# Mutating a nanobody against a Novosphingobium helix-turn-helix protein

The target is an HTH cro/C1-type domain-containing protein from Novosphingobium, possibly just one domain of it: METAPTRYEALQQVAARFPSQQAMADAFGVSQPTIWRWLNQAKQIPPTFALLAESLTGISRHHLRPDIYPPEIPAAPARFCGVDHTGPLVAFNRGAALRDGASV

The starting binder is a nanobody (VHH): DVQLQESGGGLVQAGGSLRLSCAASGSSISDMISGWWRQAPGKEREFVARIFSGGDTNLADSVKGRFTISIDSAENTLALQMNRLKPEDTAVYYCFAYRRRLYWGQGTQVTVSS

The predicted pose of the binder on its target:
Amino acid sequence: METAPTRYEALQQVAARFPSQQAMADAFGVSQPTIWRWLNQAKQIPPTFALLAESLTGISRHHLRPDIYPPEIPAAPARFCGVDHTGPLVAFNRGAALRDGASV
Amino acid sequence: DVQLQESGGGLVQAGGSLRLSCAASGSSISDMISGWWRQAPGKEREFVARIFSGGDTNLADSVKGRFTISIDSAENTLALQMNRLKPEDTAVYYCFAYRRRLYWGQGTQVTVSS
Repeated sequence: METAPTRYEALQQVAARFPSQQAMADAFGVSQPTIWRWLNQAKQIPPTFALLAESLTGISRHHLRPDIYPPEIPAAPARFCGVDHTGPLVAFNRGAALRDGASV
Repeated sequence: DVQLQESGGGLVQAGGSLRLSCAASGSSISDMISGWWRQAPGKEREFVARIFSGGDTNLADSVKGRFTISIDSAENTLALQMNRLKPEDTAVYYCFAYRRRLYWGQGTQVTVSS
């Protein structure tokens, strides 16, 4: 039985698709120390780079950031959506957000 | 800016071969990361292959050993040689190219009959 990769394993798969960390950094428009920090400290790709990583490597955004791009679940999505997500991703009240920050 | 145009799609019997081409204009494709994605009807998009500006390649496991990706620098084209085609390879194939921005072609239909 094959299991889905962790966020870290998915990031490692992305990195393996490049000939070096410098080549990966160049592709993502970041410094090589930034790639090192993703791999050694954060152990996940930042959400803003997940879609680009998927496009360039084929490593799924659902594996890279399941907290942002959850896999499709055939049943009971509300319970599963609340495990690694804050309330705004699952059941946020859009009206409250509009009243909160718009006034200057 | 960069424009990409796919060609070479069509109908082929299982076991057959097709060669897709992606003509680039506006920039040299050999200076970019480029490759192919595909989408079958009713399915999510699927990565097929990528070639790096230095020539390093990566192919999806489902097509390894059957597909080959290459660049013709003189013609400024990206190519995908598809051998031993299966009905599961039926899809619209999109080329992409990336340097600072990601560019997509319009797609070319590949249909593999059993």

Numbering runs sequentially along each chain, not by an antibody scheme. All structures and binding outcomes here are computed, with no experiment behind them.

The site includes the target's helical residues R17, A27 and E54 to T57, along with L52 and the loop residues F18, P19 and G58. The binder's CDR2 faces the target's R17 to P19, while I33 in CDR1 and Y98 in CDR3 meet the target's A27. From the binder's framework, W37 and F47 cover the target's E54, S55, T57 and G58, and W37 hydrogen-bonds to the S55 backbone. Each mutant is made from the running best and compared with it. Mutations always refer to the binder.

Mutant 1. F52->W, D56->Q and Y98->M come together. In CDR2, F52 rests on the target's F18 and P19, and D56 grazes P19. In CDR3, Y98 lies against the target's A27, L52 and L56 and hydrogen-bonds to the A27 backbone. Computed binding goes down sharply, and no reliable complex emerges. Methionine cannot donate that hydrogen bond, but the other two mutations could share the blame.

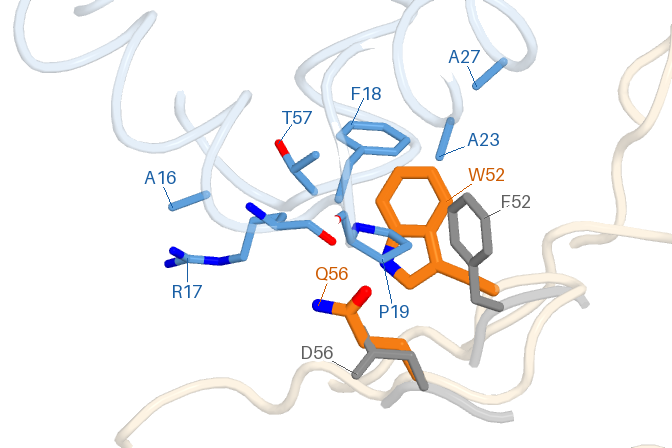
F52->W and D56->Q are overlaid on the earlier pose near the target's F18 and P19, with old side chains gray, new ones orange and target residues blue. The close-ups each come from a single predicted structure, whose polar contacts are dashed; the text counts only contacts that most of the models share.

Mutant 2. D56->F replaces the residue skimming the target's P19, while F96->I and L102->A alter CDR3, where both old residues brush the target's S55 and F96 also brushes L56. The combination is predicted to be very damaging. The binder can no longer be placed with confidence, and such light contacts do not explain why.

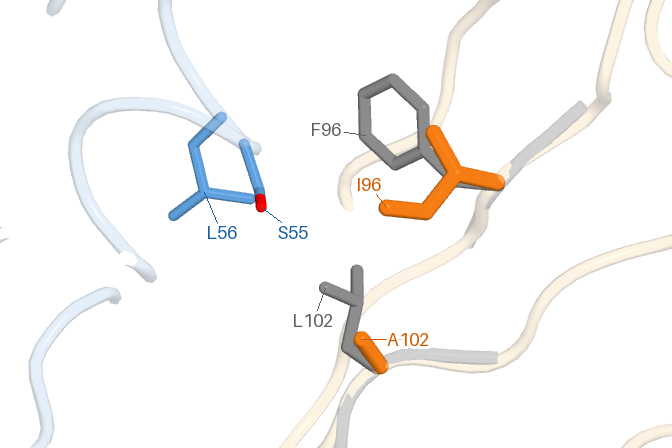
L102->A and F96->I are overlaid on the earlier pose beside the target's S55 and L56.

Mutant 3. F52->Y adds a hydroxyl to the ring on the target's F18 and P19, and N58->D puts a charge on the CDR2 residue against the target's R17. This mutant is expected to be a much weaker binder, and its pose is uncertain. Aspartate near arginine looks attractive on paper, but either new polar group might be costly to remove from water.

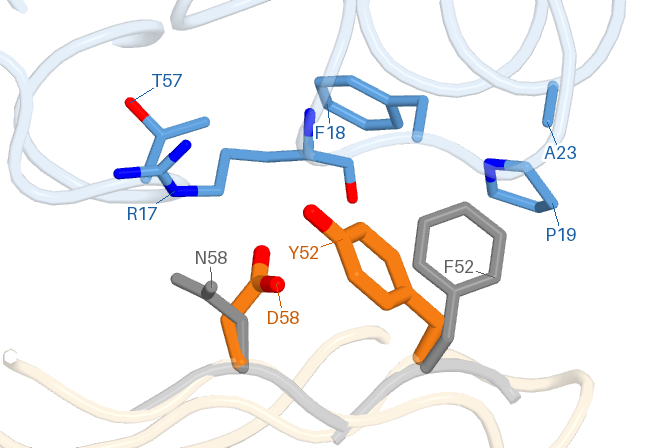
F52->Y and N58->D are overlaid on the earlier pose near the target's R17, F18 and P19.

Mutant 4. R50->D reverses the charge of a CDR2 residue that hydrogen-bonds to the backbone of the target's R17 and L56, and F52->I replaces the ring on the target's F18 and P19. The pair is expected to hurt badly. No dependable pose remains. Aspartate cannot donate hydrogen bonds to backbone carbonyls, a plausible cause, though isoleucine may contribute.

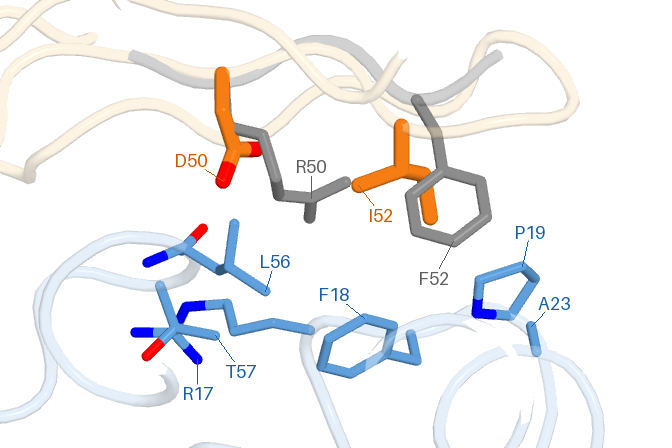
F52->I and R50->D are overlaid on the earlier pose near the target's R17, F18, P19 and L56.

Mutant 5. N58->Y alone enlarges the residue lying against the target's R17. It is predicted to improve binding and becomes the running best. Y58 keeps that contact and adds a hydrogen bond to R17, while the pose shifts and the binder's R50 loses its bond to the target's L56 backbone. Tyrosine probably suits arginine because it offers both a flat face and a polar tip.

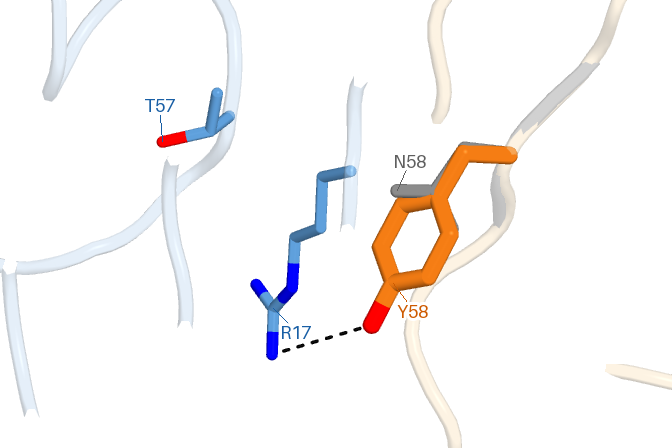
N58->Y is shown by the target's R17 and T57, with the old binder overlaid on the new pose.

Mutant 6. The mutations are F52->I, D56->G and F96->L. F52 now covers the target's F18, P19 and A23, D56 rests on P19, and F96 grazes the target's S55 and L56. Computed binding falls steeply, leaving no trustworthy pose. All three side chains shrink, so lost packing is a reasonable guess.

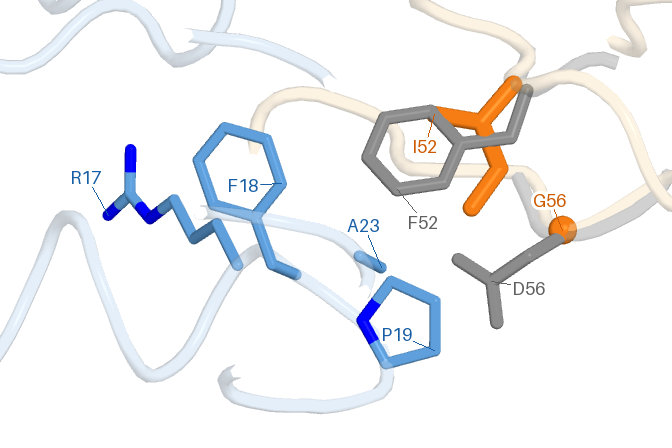
F52->I and D56->G are overlaid on the earlier pose near the target's F18, P19 and A23.

Mutant 7. F96->T alone swaps the ring brushing the target's S55 and L56 for a small polar side chain. It is predicted to impair binding severely, and the complex cannot be modelled reliably. The loss is out of proportion to the contact, so F96 may also support CDR3 or neighboring binder side chains.

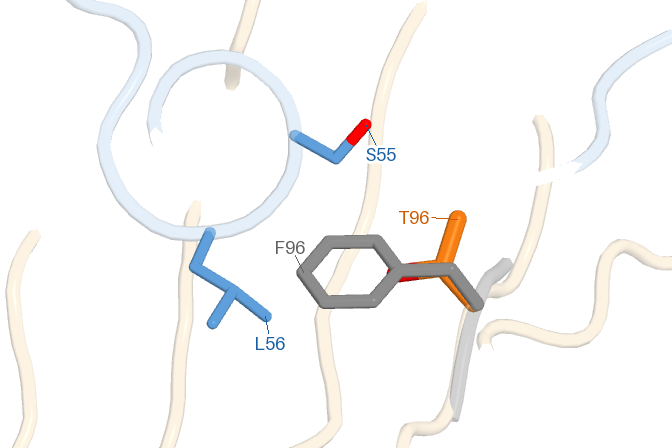
F96->T is overlaid on the earlier pose beside the target's S55 and L56.

Mutant 8. Y98->H changes the ring that touches the target's A27, L52 and L56 and bonds to the A27 backbone. The mutation is predicted to be tolerated, with about the same binding, so the running best stays. In a shifted pose, H98 keeps the hydrogen bond and both leucine contacts, though it no longer lies against A27. A smaller ring with a donor apparently suffices.

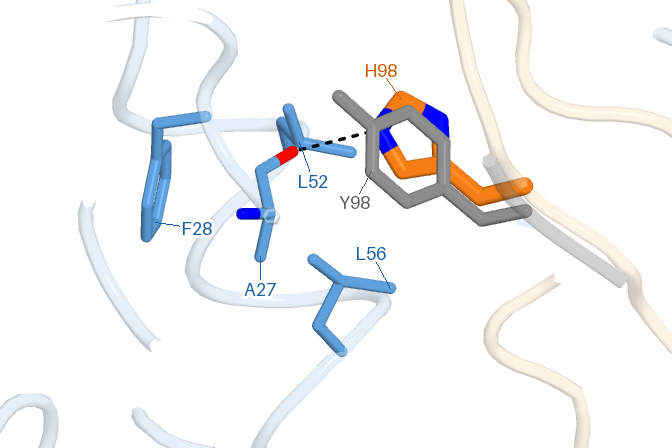
Y98->H is shown among the target's A27, F28, L52 and L56.

Mutant 9. F96->S removes the ring skimming the target's S55 and L56, and Y103->D changes a CDR3 residue with no steady target contact. A far weaker binder is expected, with no well-defined pose. Losing F96 could be enough, as mutant 7 suggests, so little is learned about position 103.

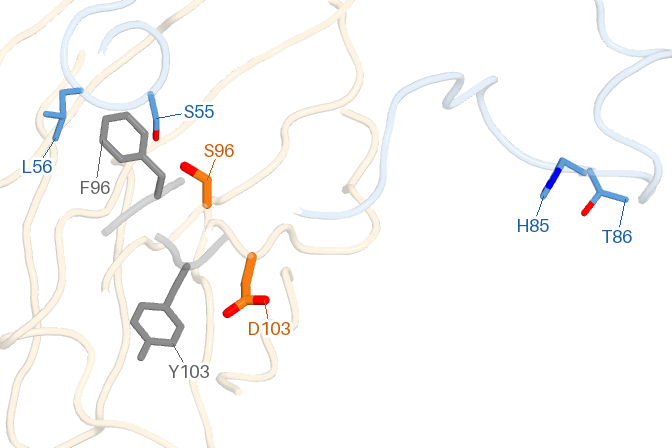
F96->S and Y103->D are shown with the target's S55, L56, H85 and T86.

Mutant 10. L102->T alters a residue that only brushes the target's S55. Computed binding goes down. T102 makes glancing contact with the target's L52 and S55, and the contacts offer no clear reason for the decline.

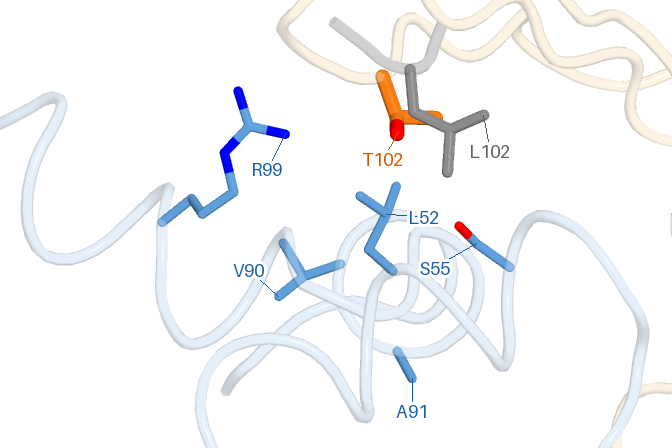
L102->T is shown near the target's L52, S55 and V90.

Mutant 11. F52->V shrinks the residue covering the target's F18, P19 and A23, and Y103->D again changes one without a steady contact. Together they are expected to hurt greatly, and the pose becomes unreliable. Valine may be too short for this patch, although the added charge could also matter.

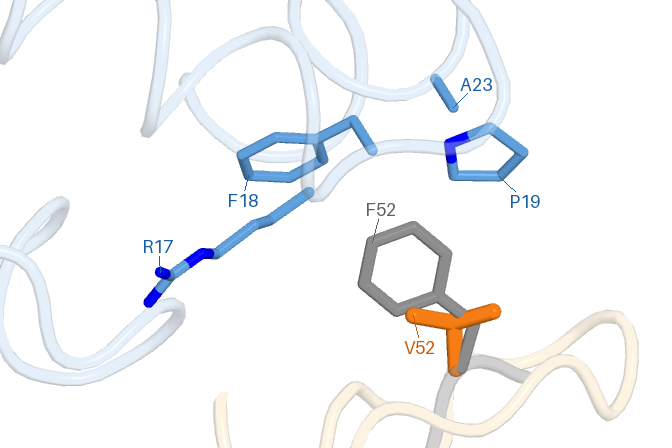
F52->V is overlaid on the earlier pose near the target's F18, P19 and A23.

Mutant 12. Y98->H, at the ring meeting the target's A27, L52 and L56, is paired with L102->A, at the residue grazing the target's S55. The pair is predicted to be highly damaging and yields no convincing complex. Since histidine alone is neutral, suspicion falls on the alanine, by itself or in combination. It may leave CDR3 poorly supported.

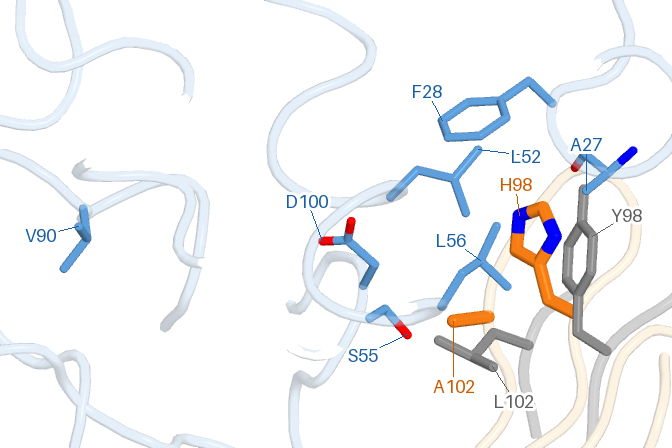
Y98->H and L102->A are shown with the target's A27, L52, S55 and L56.

Mutant 13. Y98->I alone replaces the ring that bonds to the target's A27 backbone and touches its L52 and L56. Computed binding drops heavily, and the binder's placement is uncertain. Unlike tyrosine and histidine, isoleucine has neither a flat ring nor a side-chain donor, so hydrophobicity alone seems insufficient here.

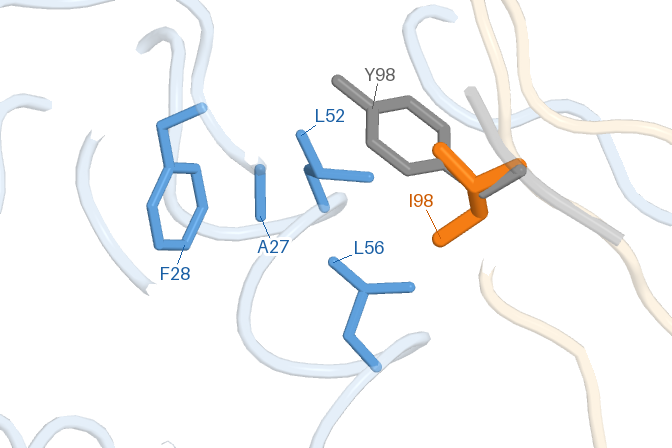
Y98->I is overlaid on the earlier pose near the target's A27, L52 and L56.

Mutant 14. F52->W, D56->E and Y98->N come together. F52 covers the target's F18, P19 and A23, D56 rests on P19, and Y98 meets the target's A27, L52 and L56. The set is predicted to impair binding strongly. The pose shifts, with W52 additionally reaching the target's A27 and E56 only grazing P19. N98 keeps just the target's L56 and lacks the backbone bond, a loss that may outweigh tryptophan's wider coverage.

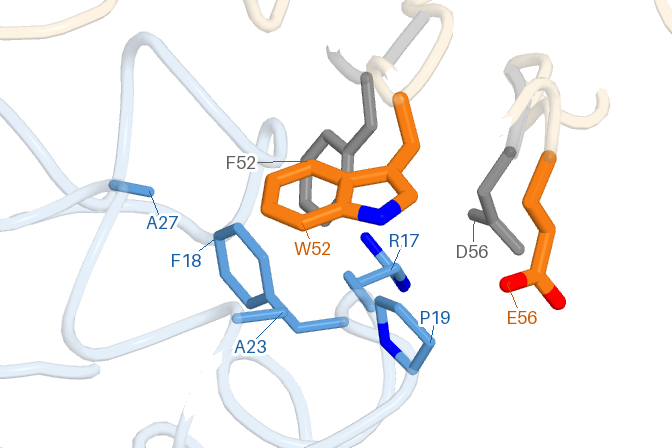
F52->W and D56->E are shown beside the target's F18, P19, A23 and A27.

Mutant 15. R50->N shortens the residue bonded to the target's R17 backbone, and Y98->H changes the ring on the target's A27, L52 and L56. The pair is predicted to be advantageous and becomes the running best. In a shifted pose, N50 bonds to the target's L56 backbone instead, H98 keeps all of tyrosine's contacts, and the binder's F52 gains the target's R17. Histidine alone is neutral, so asparagine probably contributes, perhaps by letting the binder settle differently.

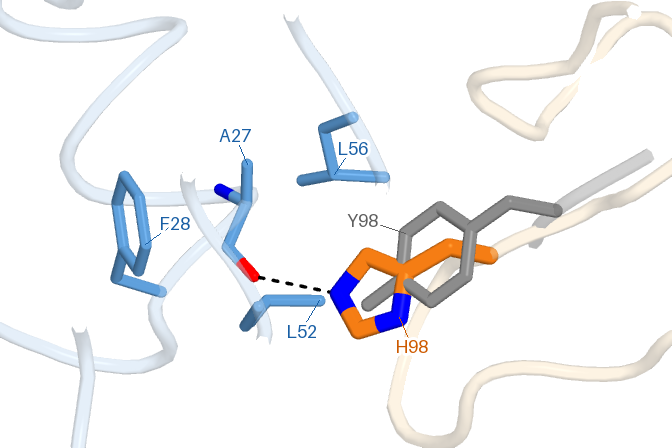
Y98->H is shown with the target's A27, F28, L52 and L56.

Mutant 16. The mutations are N50->R, F52->L and L102->T. N50 bonds to the target's L56 backbone, F52 touches the target's R17, F18 and P19, and L102 now rests on the target's L52. Computed binding goes up, and all three are carried into the running best.

The pose shifts again. R50 bonds to the target's R17 backbone, the binder's L52 holds the target's F18 and P19, and T102 grazes the target's L52 and V104. The binder's F47 gains the target's L56, while H98 loses both that contact and its A27 bond. Leucine may fit the rearranged interface well, but no mutation is isolated. L102->T is unfavorable alone in mutant 10, so context seems to matter.

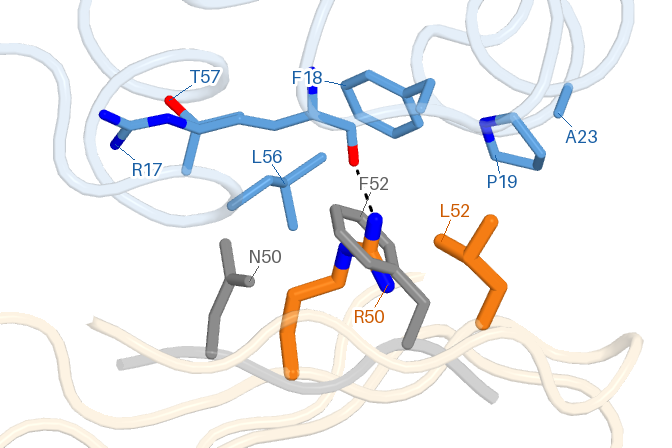
F52->L and N50->R are shown near the target's R17, F18, P19 and L56.

Mutant 17. L52->F, Y58->F and F96->W are combined. The binder's L52 sits on the target's F18 and P19, Y58 touches and bonds to the target's R17, and F96 now lies against the target's L56. This mutant is expected to be a much weaker binder. As the pose moves, F52 trades the target's P19 for R17, and F58 merely brushes the target's R17 and T57. W96 adds the target's S55, and H98 regains its A27 bond and L56 contact. Those gains do not rescue it, and losing the Y58 hydroxyl is one likely cost.

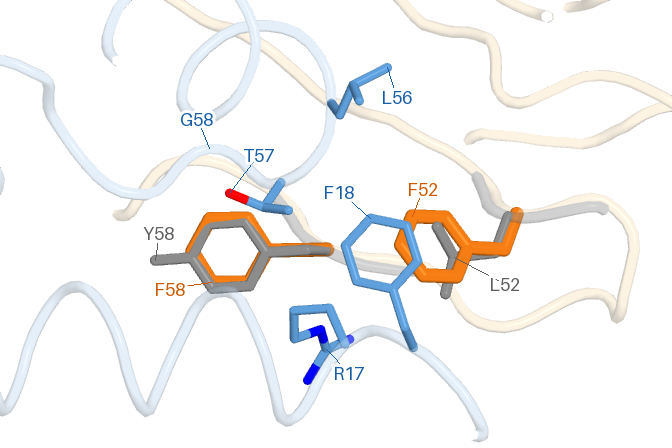
L52->F and Y58->F are shown by the target's R17, F18 and T57, with the old binder overlaid on the new pose.

Mutant 18. I33->S changes the CDR1 residue nestled against the target's A27 and L56. It is predicted to be severely damaging, and no reliable pose survives. Small, polar serine probably cannot fill the space between these nonpolar side chains.

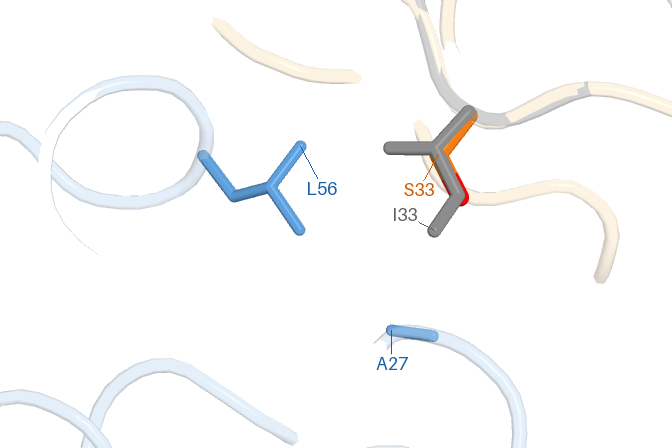
I33->S is overlaid on the earlier pose beside the target's A27 and L56.

Mutant 19. D56->E lengthens the acidic residue on the target's P19. Computed binding is essentially unchanged, and the running best keeps aspartate. E56 still rests on P19 in a shifted pose, suggesting there is room for an extra methylene.

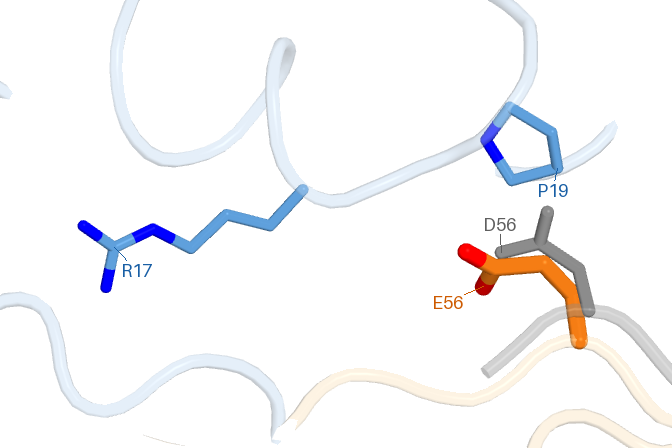
D56->E is shown beside the target's R17 and P19.

The best design overall is mutant 16, which differs from the start by F52->L, N58->Y, Y98->H and L102->T. Its modelled interface is confident, and it is expected to be a much stronger binder than the starting nanobody.

Its sequence is: DVQLQESGGGLVQAGGSLRLSCAASGSSISDMISGWWRQAPGKEREFVARILSGGDTYLADSVKGRFTISIDSAENTLALQMNRLKPEDTAVYYCFAHRRRTYWGQGTQVTVSS

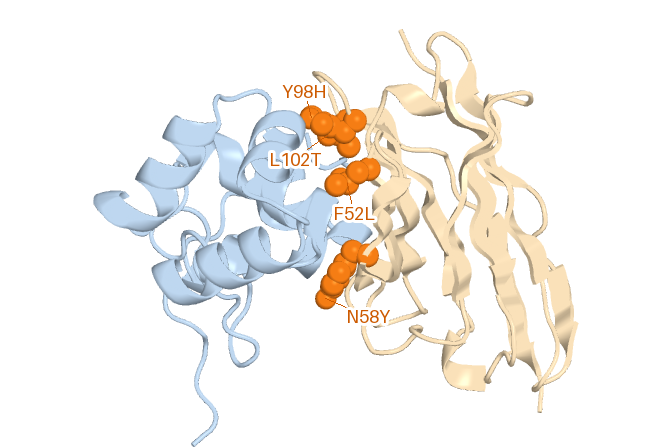
The whole final complex is shown with the target pale blue, the binder pale orange and the side chains that differ from the start as orange spheres.

For this target, the predictions favor nonpolar cover over its A27, L52 and L56, supplied by the binder's I33, F96 and a ring at position 98. Tyrosine or histidine serves at 98, although the final histidine does without the backbone bond. Beside the target's R17, they favor tyrosine at binder position 58, with a backbone hydrogen-bond donor, arginine or asparagine, at 50. The target's F18 and P19 suit leucine or phenylalanine at binder position 52, and either acidic residue at 56.

The binder's framework W37 and F47 cover the target's E54 to G58, and its R45 touches the target's F92 while sitting near the like-charged R61. None of these three is mutated, so their importance is inferred from contacts alone.

The predictions argue most directly against serine at binder position 33, threonine at 96 and isoleucine at 98. Aspartate at 50 or 103, isoleucine or valine at 52 and alanine at 102 appear only in unfavorable combinations, so the case against them is weaker. Even lightly touching binder residues such as F96 and L102 can matter to predicted binding, and a mutation's effect can depend on what changes with it.